# Designing a minibinder against a Kribbella PKD domain protein

The target was a PKD domain-containing protein from Kribbella, and the sequence used may represent a single domain of it. The binder was a 78-residue miniprotein.

Target sequence: MAQYRNVLFPKLGVKVQPVGRTLVNLDTIVYTDESKVSVNTVTLLGFPVVVEATPVSYTWHFGDGASVTTTTPGEAYPAKEITHKYMKRGNVKVTLTTNYAARYNVAGTGWQYVDGTVPIVGPATALLVREAVPVLVDPQR

Starting binder: MKENYEILLDNYKNFLLDNQFDDDVEEEVLAREQKGDKEIVKYEFKKGNTTFYVAEISDKDGLSYDVVAFSKEELEEI

The two are predicted to dock like this:
């Protein structure tokens, strides 16, 4: 059963905008475009078992100690659906925990529903938080 | 005049979000300079008709920040 975990419950990565680098106090956008219902058949003790995994919520870990849980996978710019403002320079890692509802069907005998959700942590996306300042030119000269 | 620099900074932030730093953004290194213990790398970023002049200022402790300028000439003064 452990050998099927990654196939049964996909690990979802985080897309970040701006890509790779963001700024202090900028609305950094997060989303995942890999979310889908996953249906797989595995053999267990000689029986075919159909497993359906459905994403039902998403917990975004921003790497600065903040997190938020949404029911949507977010959306790329310009939607700004799910955003986070970093307030301190440095390197962070953004991760997504996808919460799956699961059901299975052993040899076509009917659906069985897993109680609760299955939290699956996806791969981290590295992000550099920087500051930007304008050049100031003294107009009095 | 200071408000013009605030507009410039806002435009740079929108550029980072709107245009993304993918393969259709042209980056050119205009200069690499050492002033004291700080390294200064001066860039020109282009996408289509939009251009930004940016100096990345770093010290040996890994602290860095961007300085955004209106022109190559202004960037040279950093």
């Amino acid at each position: 059963m452990a050998q099927y975990r990654n196939v049964l419950f996909p690990k979802l990565g985080v897309k970040v905008q701006p890509v790779g680098r963001t700024l202090v106090n900028l609305d950094t956008i997060v989303y995942t475009d890999e979310s889908k219902v996953s249906v797989n058949t595995v053999t267990l003790l000689g029986f075919p078992v159909v497993v359906e995994a459905t994403p039902v919520s998403y917990t975004w870990h921003f790497g600065d100690g903040a997190s938020v849980t949404t029911t949507t996978p977010g959306e790329a710019y310009p939607a700004k659906e799910i955003t986070h403002k970093y307030m301190k320079r440095g390197n962070v890692k953004v991760t997504l925990t996808t919460n799956y509802a699961a059901r299975y069907n052993v040899a076509g005998t009917g659906w069985q529903y897993v109680d609760g959700t299955v939290p699956i942590v996806g791969p981290a996306t590295a992000l550099l938080v920087r500051e930007a300042v304008p050049v100031l030119v003294d107009p009095q000269r | 005049m200071k408000e013009n620099y605030e507009i410039l900074l806002d435009n740079y932030k929108n550029f980072l979000l709107d245009n993304q730093f993918d393969d259709d953004v042209e980056e050119e290194v205009l200069a690499r300079e050492q002033k004291g213990d700080k390294e200064i790398v001066k860039y020109e970023f282009k996408k289509g008709n939009t251009t930004f002049y940016v100096a990345e200022i770093s010290d040996k402790d890994g602290l860095s920040y961007d300085v955004v300028a209106f022109s190559k000439e202004e960037l040279e003064e950093i």

The site comprised target strand residues Q17, R21, L23, I29 and R130 through P134, together with loop residues P18, V19, V24 through D27, Y77, K80 and V135 through V137.

All structures and changes in binding described here were computed, and none was measured. Each variant was built on and compared with the current lead, initially the starting binder, which could not be placed reliably on the target.

## Variant 1

F21→W + D66→Y enlarged a binder loop aromatic and replaced an acid in strand 4. Neither original residue had assignable contacts. Predicted binding was reduced, and the pair was dropped. The binder's position remained uncertain, leaving no structural explanation.

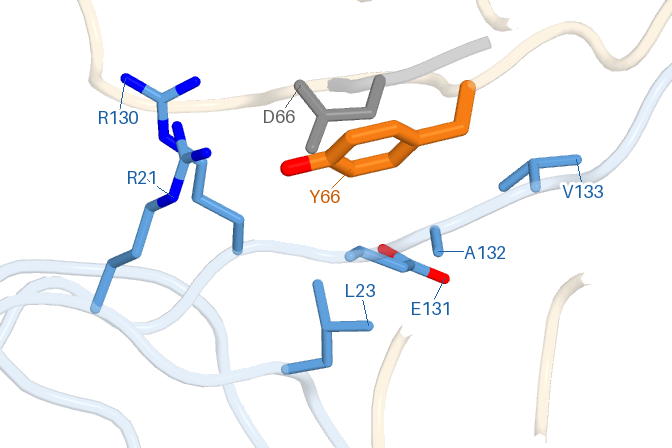
D66→Y beside target R21, L23 and R130 through V133, with the old side chain gray, the new one orange and target residues blue. The close-ups each come from a single predicted structure, whose polar contacts are dashed; only those that persist from model to model count as bonds in the text.

## Variant 2

L9→I moved a side-chain branch closer to the backbone in binder helix 1, where the leucine had no established partners. Predicted binding was essentially unchanged. The isoleucine lay against target A132, V133 and P134, a nonpolar stretch suited to it, but the starting binder remained the current lead.

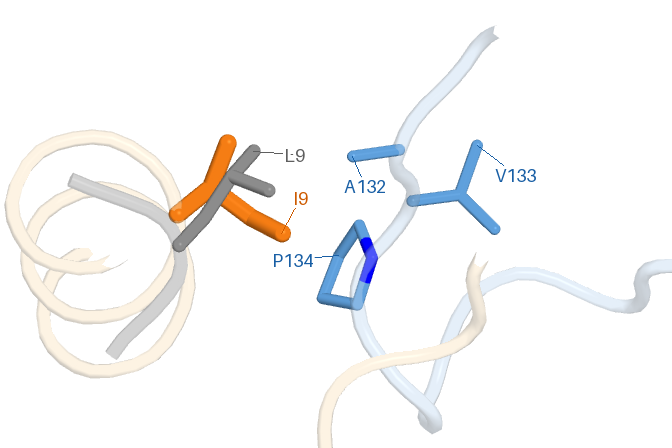
L9→I with target A132, V133 and P134.

## Variant 3

Y12→F + E56→R + A69→V removed a hydroxyl in helix 1, reversed a charge in strand 3 and added bulk in strand 4, all at positions without known contacts. The combination was predicted to be damaging and was discarded. No dependable binding geometry emerged to show why.

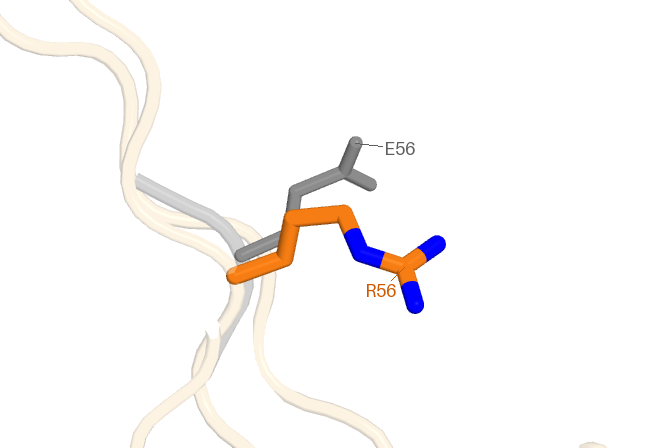
E56→R, with no target residue near enough to draw.

## Variant 4

K13→D + D18→P + V67→I altered helix 1 and strand 4, whose target partners were still undefined. These replacements were predicted to diminish binding and were not kept. Proline can disrupt a helix, but with the complex unresolved, it could not be singled out.

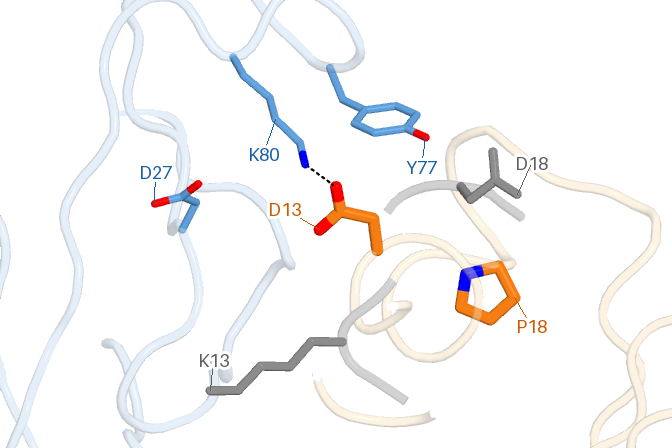
K13→D and D18→P with target D27, Y77 and K80.

## Variant 5

L63→A + D66→Y trimmed one strand 4 side chain and made another aromatic, neither having identifiable contacts beforehand. Predicted binding fell, so the starting binder stayed. The variant had no trustworthy placement from which to infer a cause.

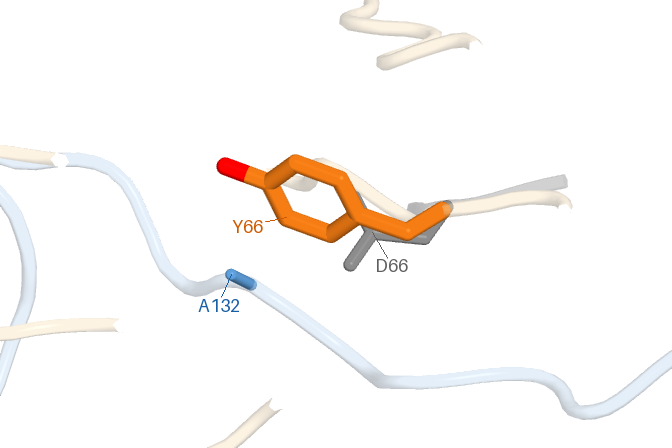
D66→Y near target A132.

## Variant 6

K13→R exchanged one positive side chain for another in helix 1, where the lysine had no known partner. The replacement was predicted to be damaging and was set aside. The arginine could not be assigned contacts either, so the loss went unexplained.

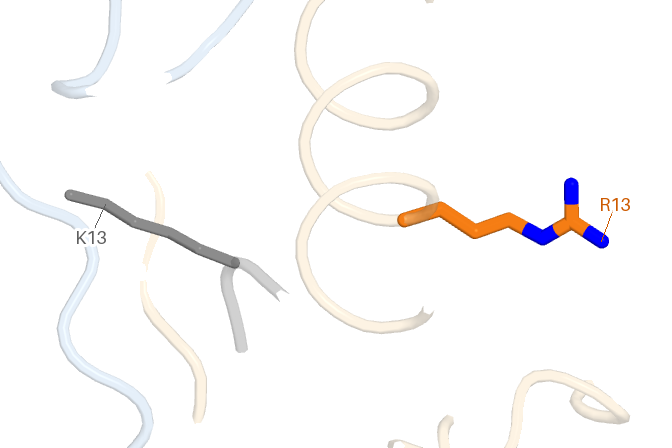
K13→R, with no target residue within drawing range.

## Variant 7

L16→I + D66→Y combined a helix 1 isomer swap with the strand 4 tyrosine, again at positions without defined contacts. Predicted binding was improved, and this variant became the current lead.

Binder I16 touched target P18. Binder Y66 hydrogen-bonded to target R21, rested against R21, L23, R130 and A132, and formed backbone hydrogen bonds with E131 and V133. This suggested strand pairing between the proteins, reinforced by an aromatic ring covering nonpolar surface. However, D66→Y had accompanied predicted losses in variants 1 and 5, and L16→I was never tried alone, so the credit belonged to the pair.

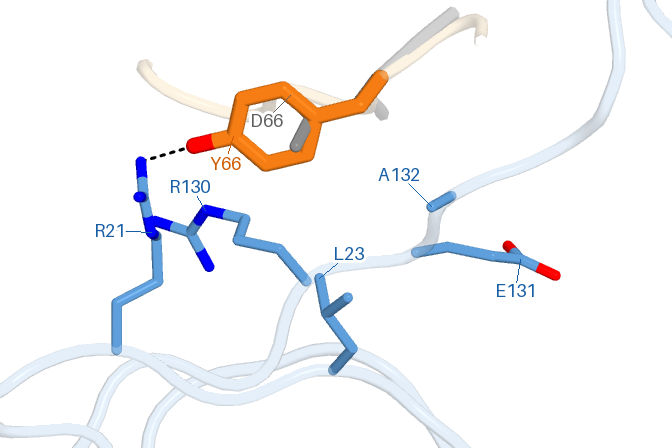
D66→Y among target R21, L23, R130, E131 and A132.

## Variant 8

Y12→H + A69→V replaced a helix 1 ring that contacted target L23 and A132, and a strand 4 methyl that met target V135. Predicted binding was sharply reduced, the binder lost its defined placement, and the pair was rejected. The smaller, more polar histidine may have covered that surface poorly, or valine may have crowded target V135.

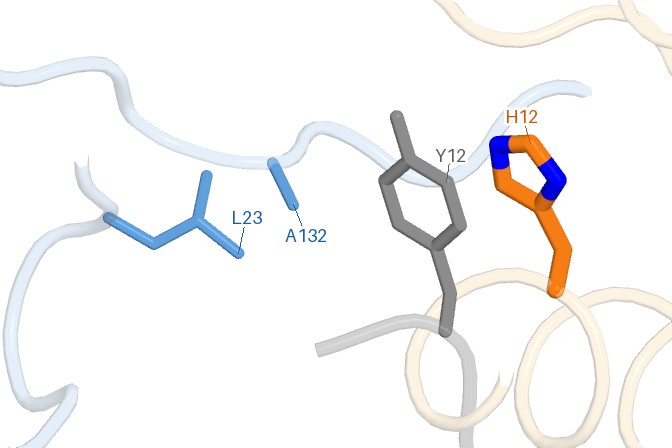
Y12→H with target L23 and A132.

## Variant 9

K13→R was tried on the current lead, where the lysine hydrogen-bonded to the backbone of target V24. It was predicted to boost binding and was carried forward.

Arginine kept that bond and also lay along target N25 and L26. Binder I16 and L17 gained contact with target L26, and binder D18 formed a salt bridge with target K80, although binder Y66 no longer nestled against target R21. The broader guanidinium group probably helped seat the helix on this loop. The contrast with variant 6 suggested that it needed an already organized interface.

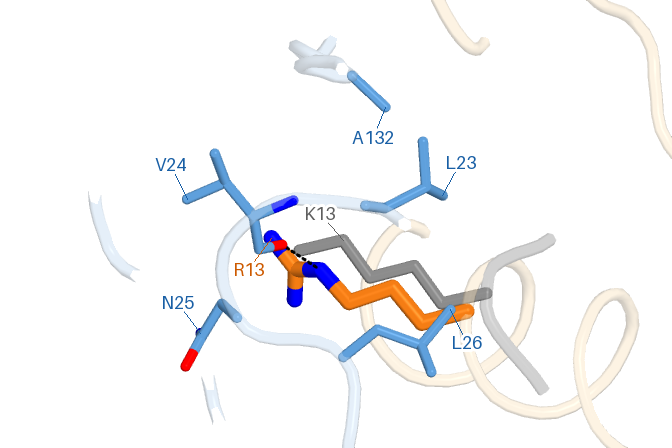
K13→R beside target L23 through L26 and A132.

## Variant 10

L9→I + Q20→L changed the helix 1 residue touching target A132, V133 and P134, and a loop glutamine that contacted target P18 and V19 and hydrogen-bonded to the V19 backbone. The pair was predicted to be severely damaging and was dropped. No reliable complex remained. Since L9→I had been neutral in the starting binder, suspicion fell on L20, whose side chain cannot hydrogen-bond.

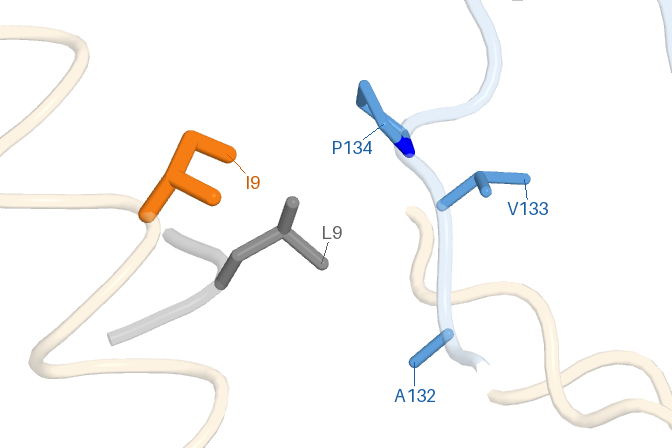
L9→I shown against target A132, V133 and P134.

## Variant 11

Y5→E + L17→V + E56→L altered three contacting binder residues. In helix 1, Y5 met target P134, V135 and L136, while L17 reached target Q17, P18, L26, I29 and K80. In strand 3, E56 formed a salt bridge with target R130.

Predicted binding dropped steeply, the docking became uncertain, and the current lead stood. Placing charge on a nonpolar patch, shortening a well-surrounded leucine and removing an ion pair were all plausible, inseparable causes.

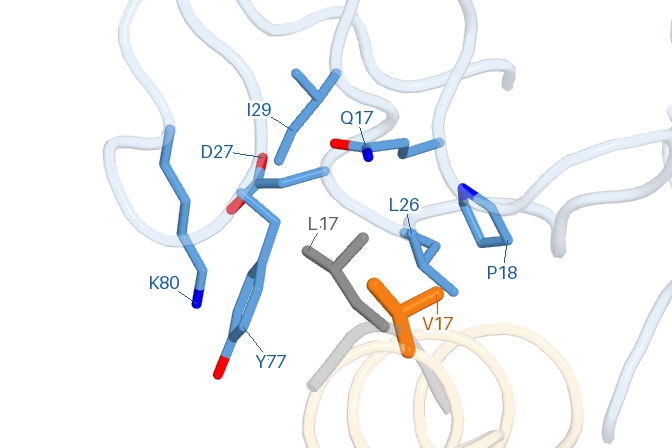
L17→V with target Q17, P18, L26, I29, Y77 and K80.

## Variant 12

Y65→L + E74→Y replaced a strand 4 ring touching target V133 and a helix 2 acid touching target V135. Together they were predicted to diminish binding greatly and were discarded. The variant's contacts were unreliable, but losing one ring and adding another may have upset the fit along this target segment.

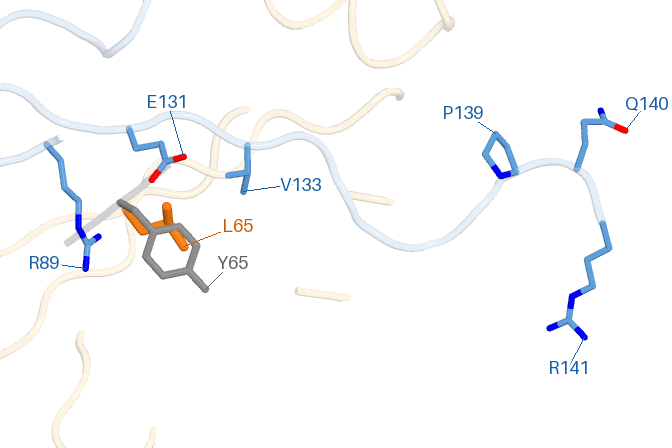
Y65→L with target R89, E131, V133 and P139 through R141.

## Variant 13

F21→W + F70→L changed two binder loop phenylalanines. F21 contacted target Q17 and V19, whereas F70 had no persistent partner. The pair was predicted to be tolerated, without displacing the current lead.

Of those target residues, W21 retained only Q17. Binder M1 gained target P134, but binder Y5 and A69 lost target V135, and the salt bridge from binder D18 to target K80 disappeared. These shifts apparently had little net effect.

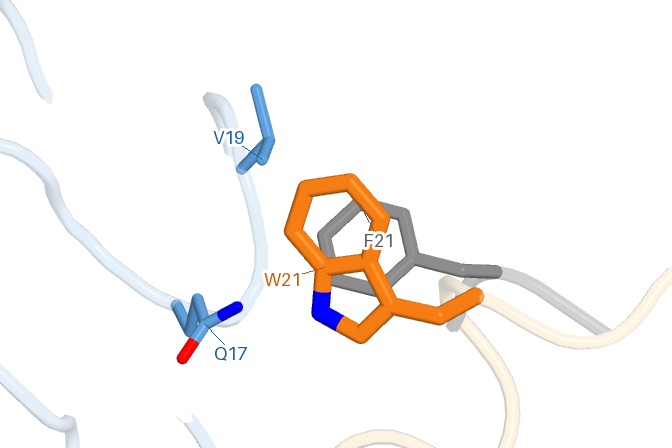
F21→W near target Q17 and V19.

## Variant 14

L9→Q + Q20→Y put a polar amide opposite target A132, V133 and P134, and a ring where binder Q20 had touched target P18 and bonded to the V19 backbone. Predicted binding was much reduced, with no credible arrangement left, and neither replacement was retained. Glutamine probably suited the nonpolar patch poorly, and tyrosine may have been unable to reproduce the loop hydrogen bond.

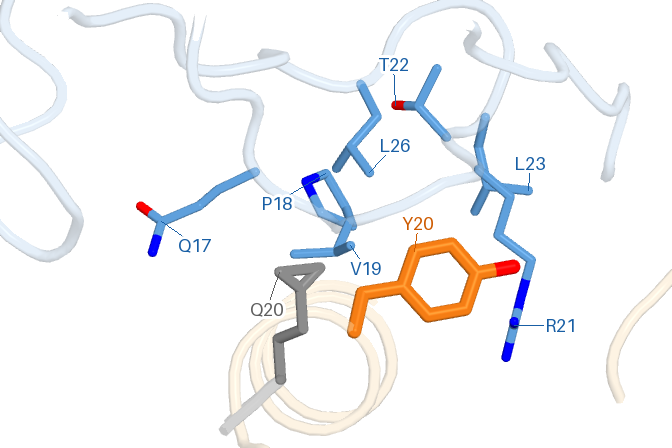
Q20→Y with target Q17, P18, V19, R21, L23 and L26.

## Variant 15

F21→W alone enlarged the binder loop ring that lay against target Q17 and V19. Predicted binding was about unchanged, and the current lead was kept.

The tryptophan instead contacted target R21 and L23 and hydrogen-bonded to the R21 backbone, something a phenylalanine side chain cannot do. Binder I16 gained contact with target P18. Possibly offsetting this, binder D18 lost its salt bridge to target K80, and binder E56 and S64 lost their polar links to target R130.

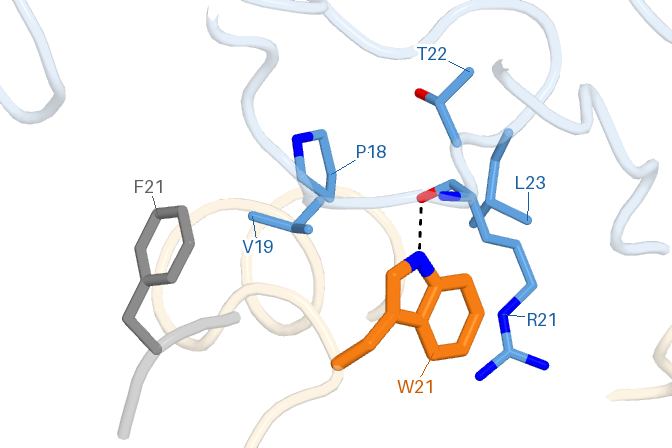
F21→W with target P18, V19, R21, T22 and L23.

## Variant 16

Q20→G removed the binder side chain at target P18 and V19, where the glutamine had hydrogen-bonded to the V19 backbone. This single replacement was predicted to be highly damaging and was rejected. The binder no longer had a well-defined position. Glutamine probably anchored the loop, consistent with the leucine and tyrosine variants, though glycine's flexibility could also have contributed.

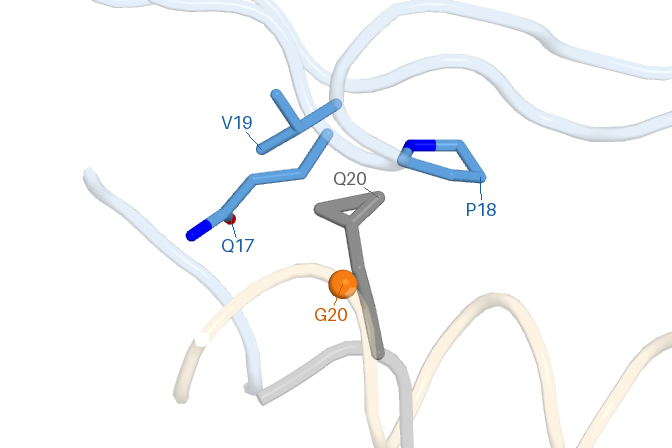
Q20→G beside target Q17, P18 and V19.

## Variant 17

D18→Q + F21→W + L63→A neutralized the helix 1 acid that touched target Y77 and paired with K80, enlarged the loop ring at target Q17 and V19, and shortened a strand 4 leucine without lasting target contact. The combination was predicted to be advantageous and became the current lead.

Binder Q18 kept target Y77 without the salt bridge, W21 again engaged target R21 and L23 with its hydrogen bond to the R21 backbone, and A63 had no regular partner. Binder I16 gained target P18, and binder L17 gained target Y77. Because F21→W alone had been neutral, the gain probably required at least one of the other replacements.

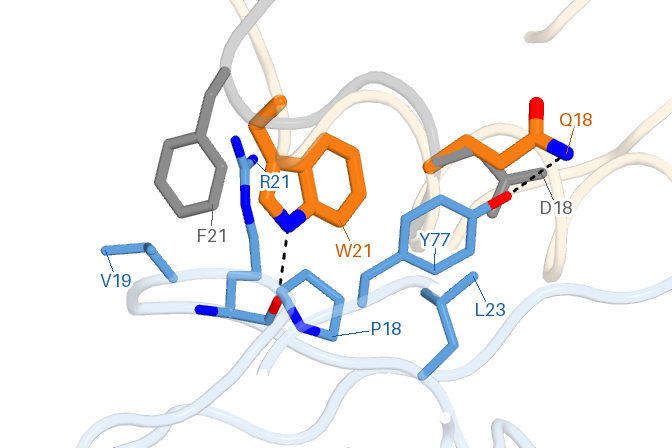
F21→W and D18→Q with target P18, V19, R21, L23 and Y77.

## Variant 18

N4→E + L9→I modified helix 1, where N4 had no consistent target contact and L9 now touched only target A132 and V133. Predicted binding improved, and both replacements were adopted.

Binder I9 extended the contact to target P134, E4 remained without a partner, and binder Y65 lost target V133. Isoleucine may have fitted the patch better, or glutamate may have stabilized the start of the helix. The two effects were not separated.

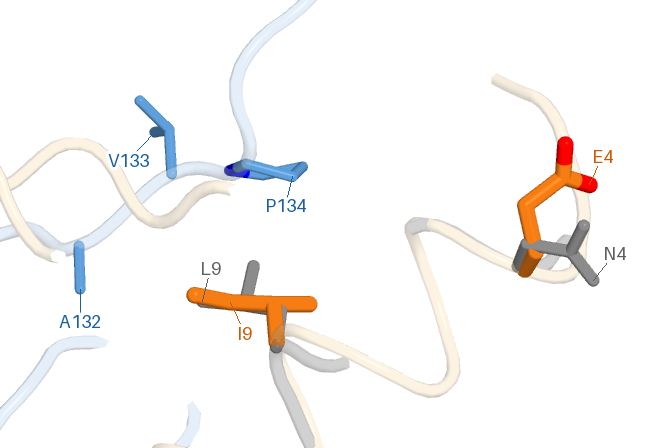
L9→I and N4→E with target A132, V133 and P134.

## Variant 19

K38→L made a strand 2 position hydrophobic, where the lysine had no sustained contact with the target. Predicted binding was drastically reduced, and the replacement was discarded. The complex could no longer be modelled with confidence. Interface contacts did not explain this, though an effect on the binder's own fold was possible.

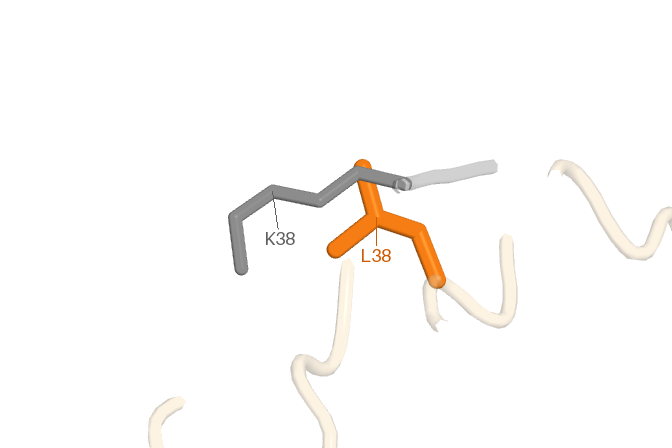
K38→L, with no target residue close enough to appear.

## The resulting design

The best design was variant 18, carrying N4→E + L9→I + K13→R + L16→I + D18→Q + F21→W + L63→A + D66→Y. Its predicted binding was far better than that of the starting binder, and its interface was modelled confidently.

Final binder: MKEEYEILIDNYRNFILQNQWDDDVEEEVLAREQKGDKEIVKYEFKKGNTTFYVAEISDKDGASYYVVAFSKEELEEI

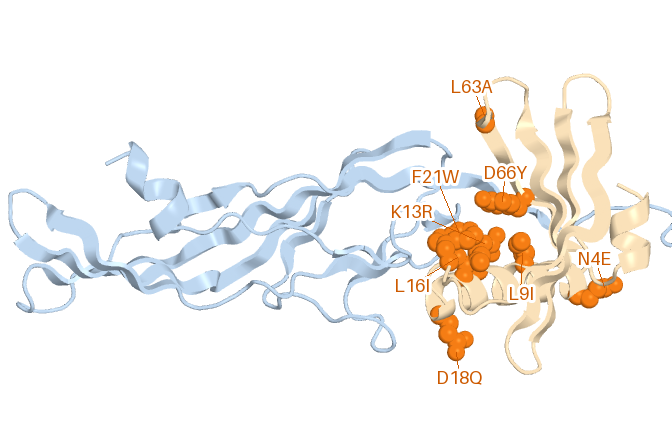
The final complex, with the target pale blue, the binder pale orange and side chains that differ from the start as orange spheres.

## What the target wants

The predictions favored a binder strand paired with target E131 through V135, using the backbones of binder Y66 and V68. The tyrosine side chain covered target L23, R130 and A132 and hydrogen-bonded to R21 and R130. Nearby, binder E56 supplied an acid for target R130, while binder V67, A69, E74 and I78 surrounded target V135.

Alongside this strand, the favored designs presented a largely hydrophobic helix face. Binder Y5, I9 and Y12 covered target L23 and A132 through V135, and binder I16 and L17 met the surface around target P18 and L26. The preferred polar anchors were binder R13 and Q20, bonded to the backbones of target V24 and V19. Binder W21 bonded to the target R21 backbone but brought no predicted gain alone, and the salt bridge to target K80 appeared dispensable.

The predictions argued most directly against removing the side chain of binder Q20 or placing leucine at binder position 38. More tentatively, because the replacements came in groups, they disfavored making binder positions 5, 9 and 12 more polar, shortening L17, or disturbing Y65, A69 and E74. They also favored retesting replacements as the interface develops, since K13→R was predicted to be damaging in one background and advantageous in another.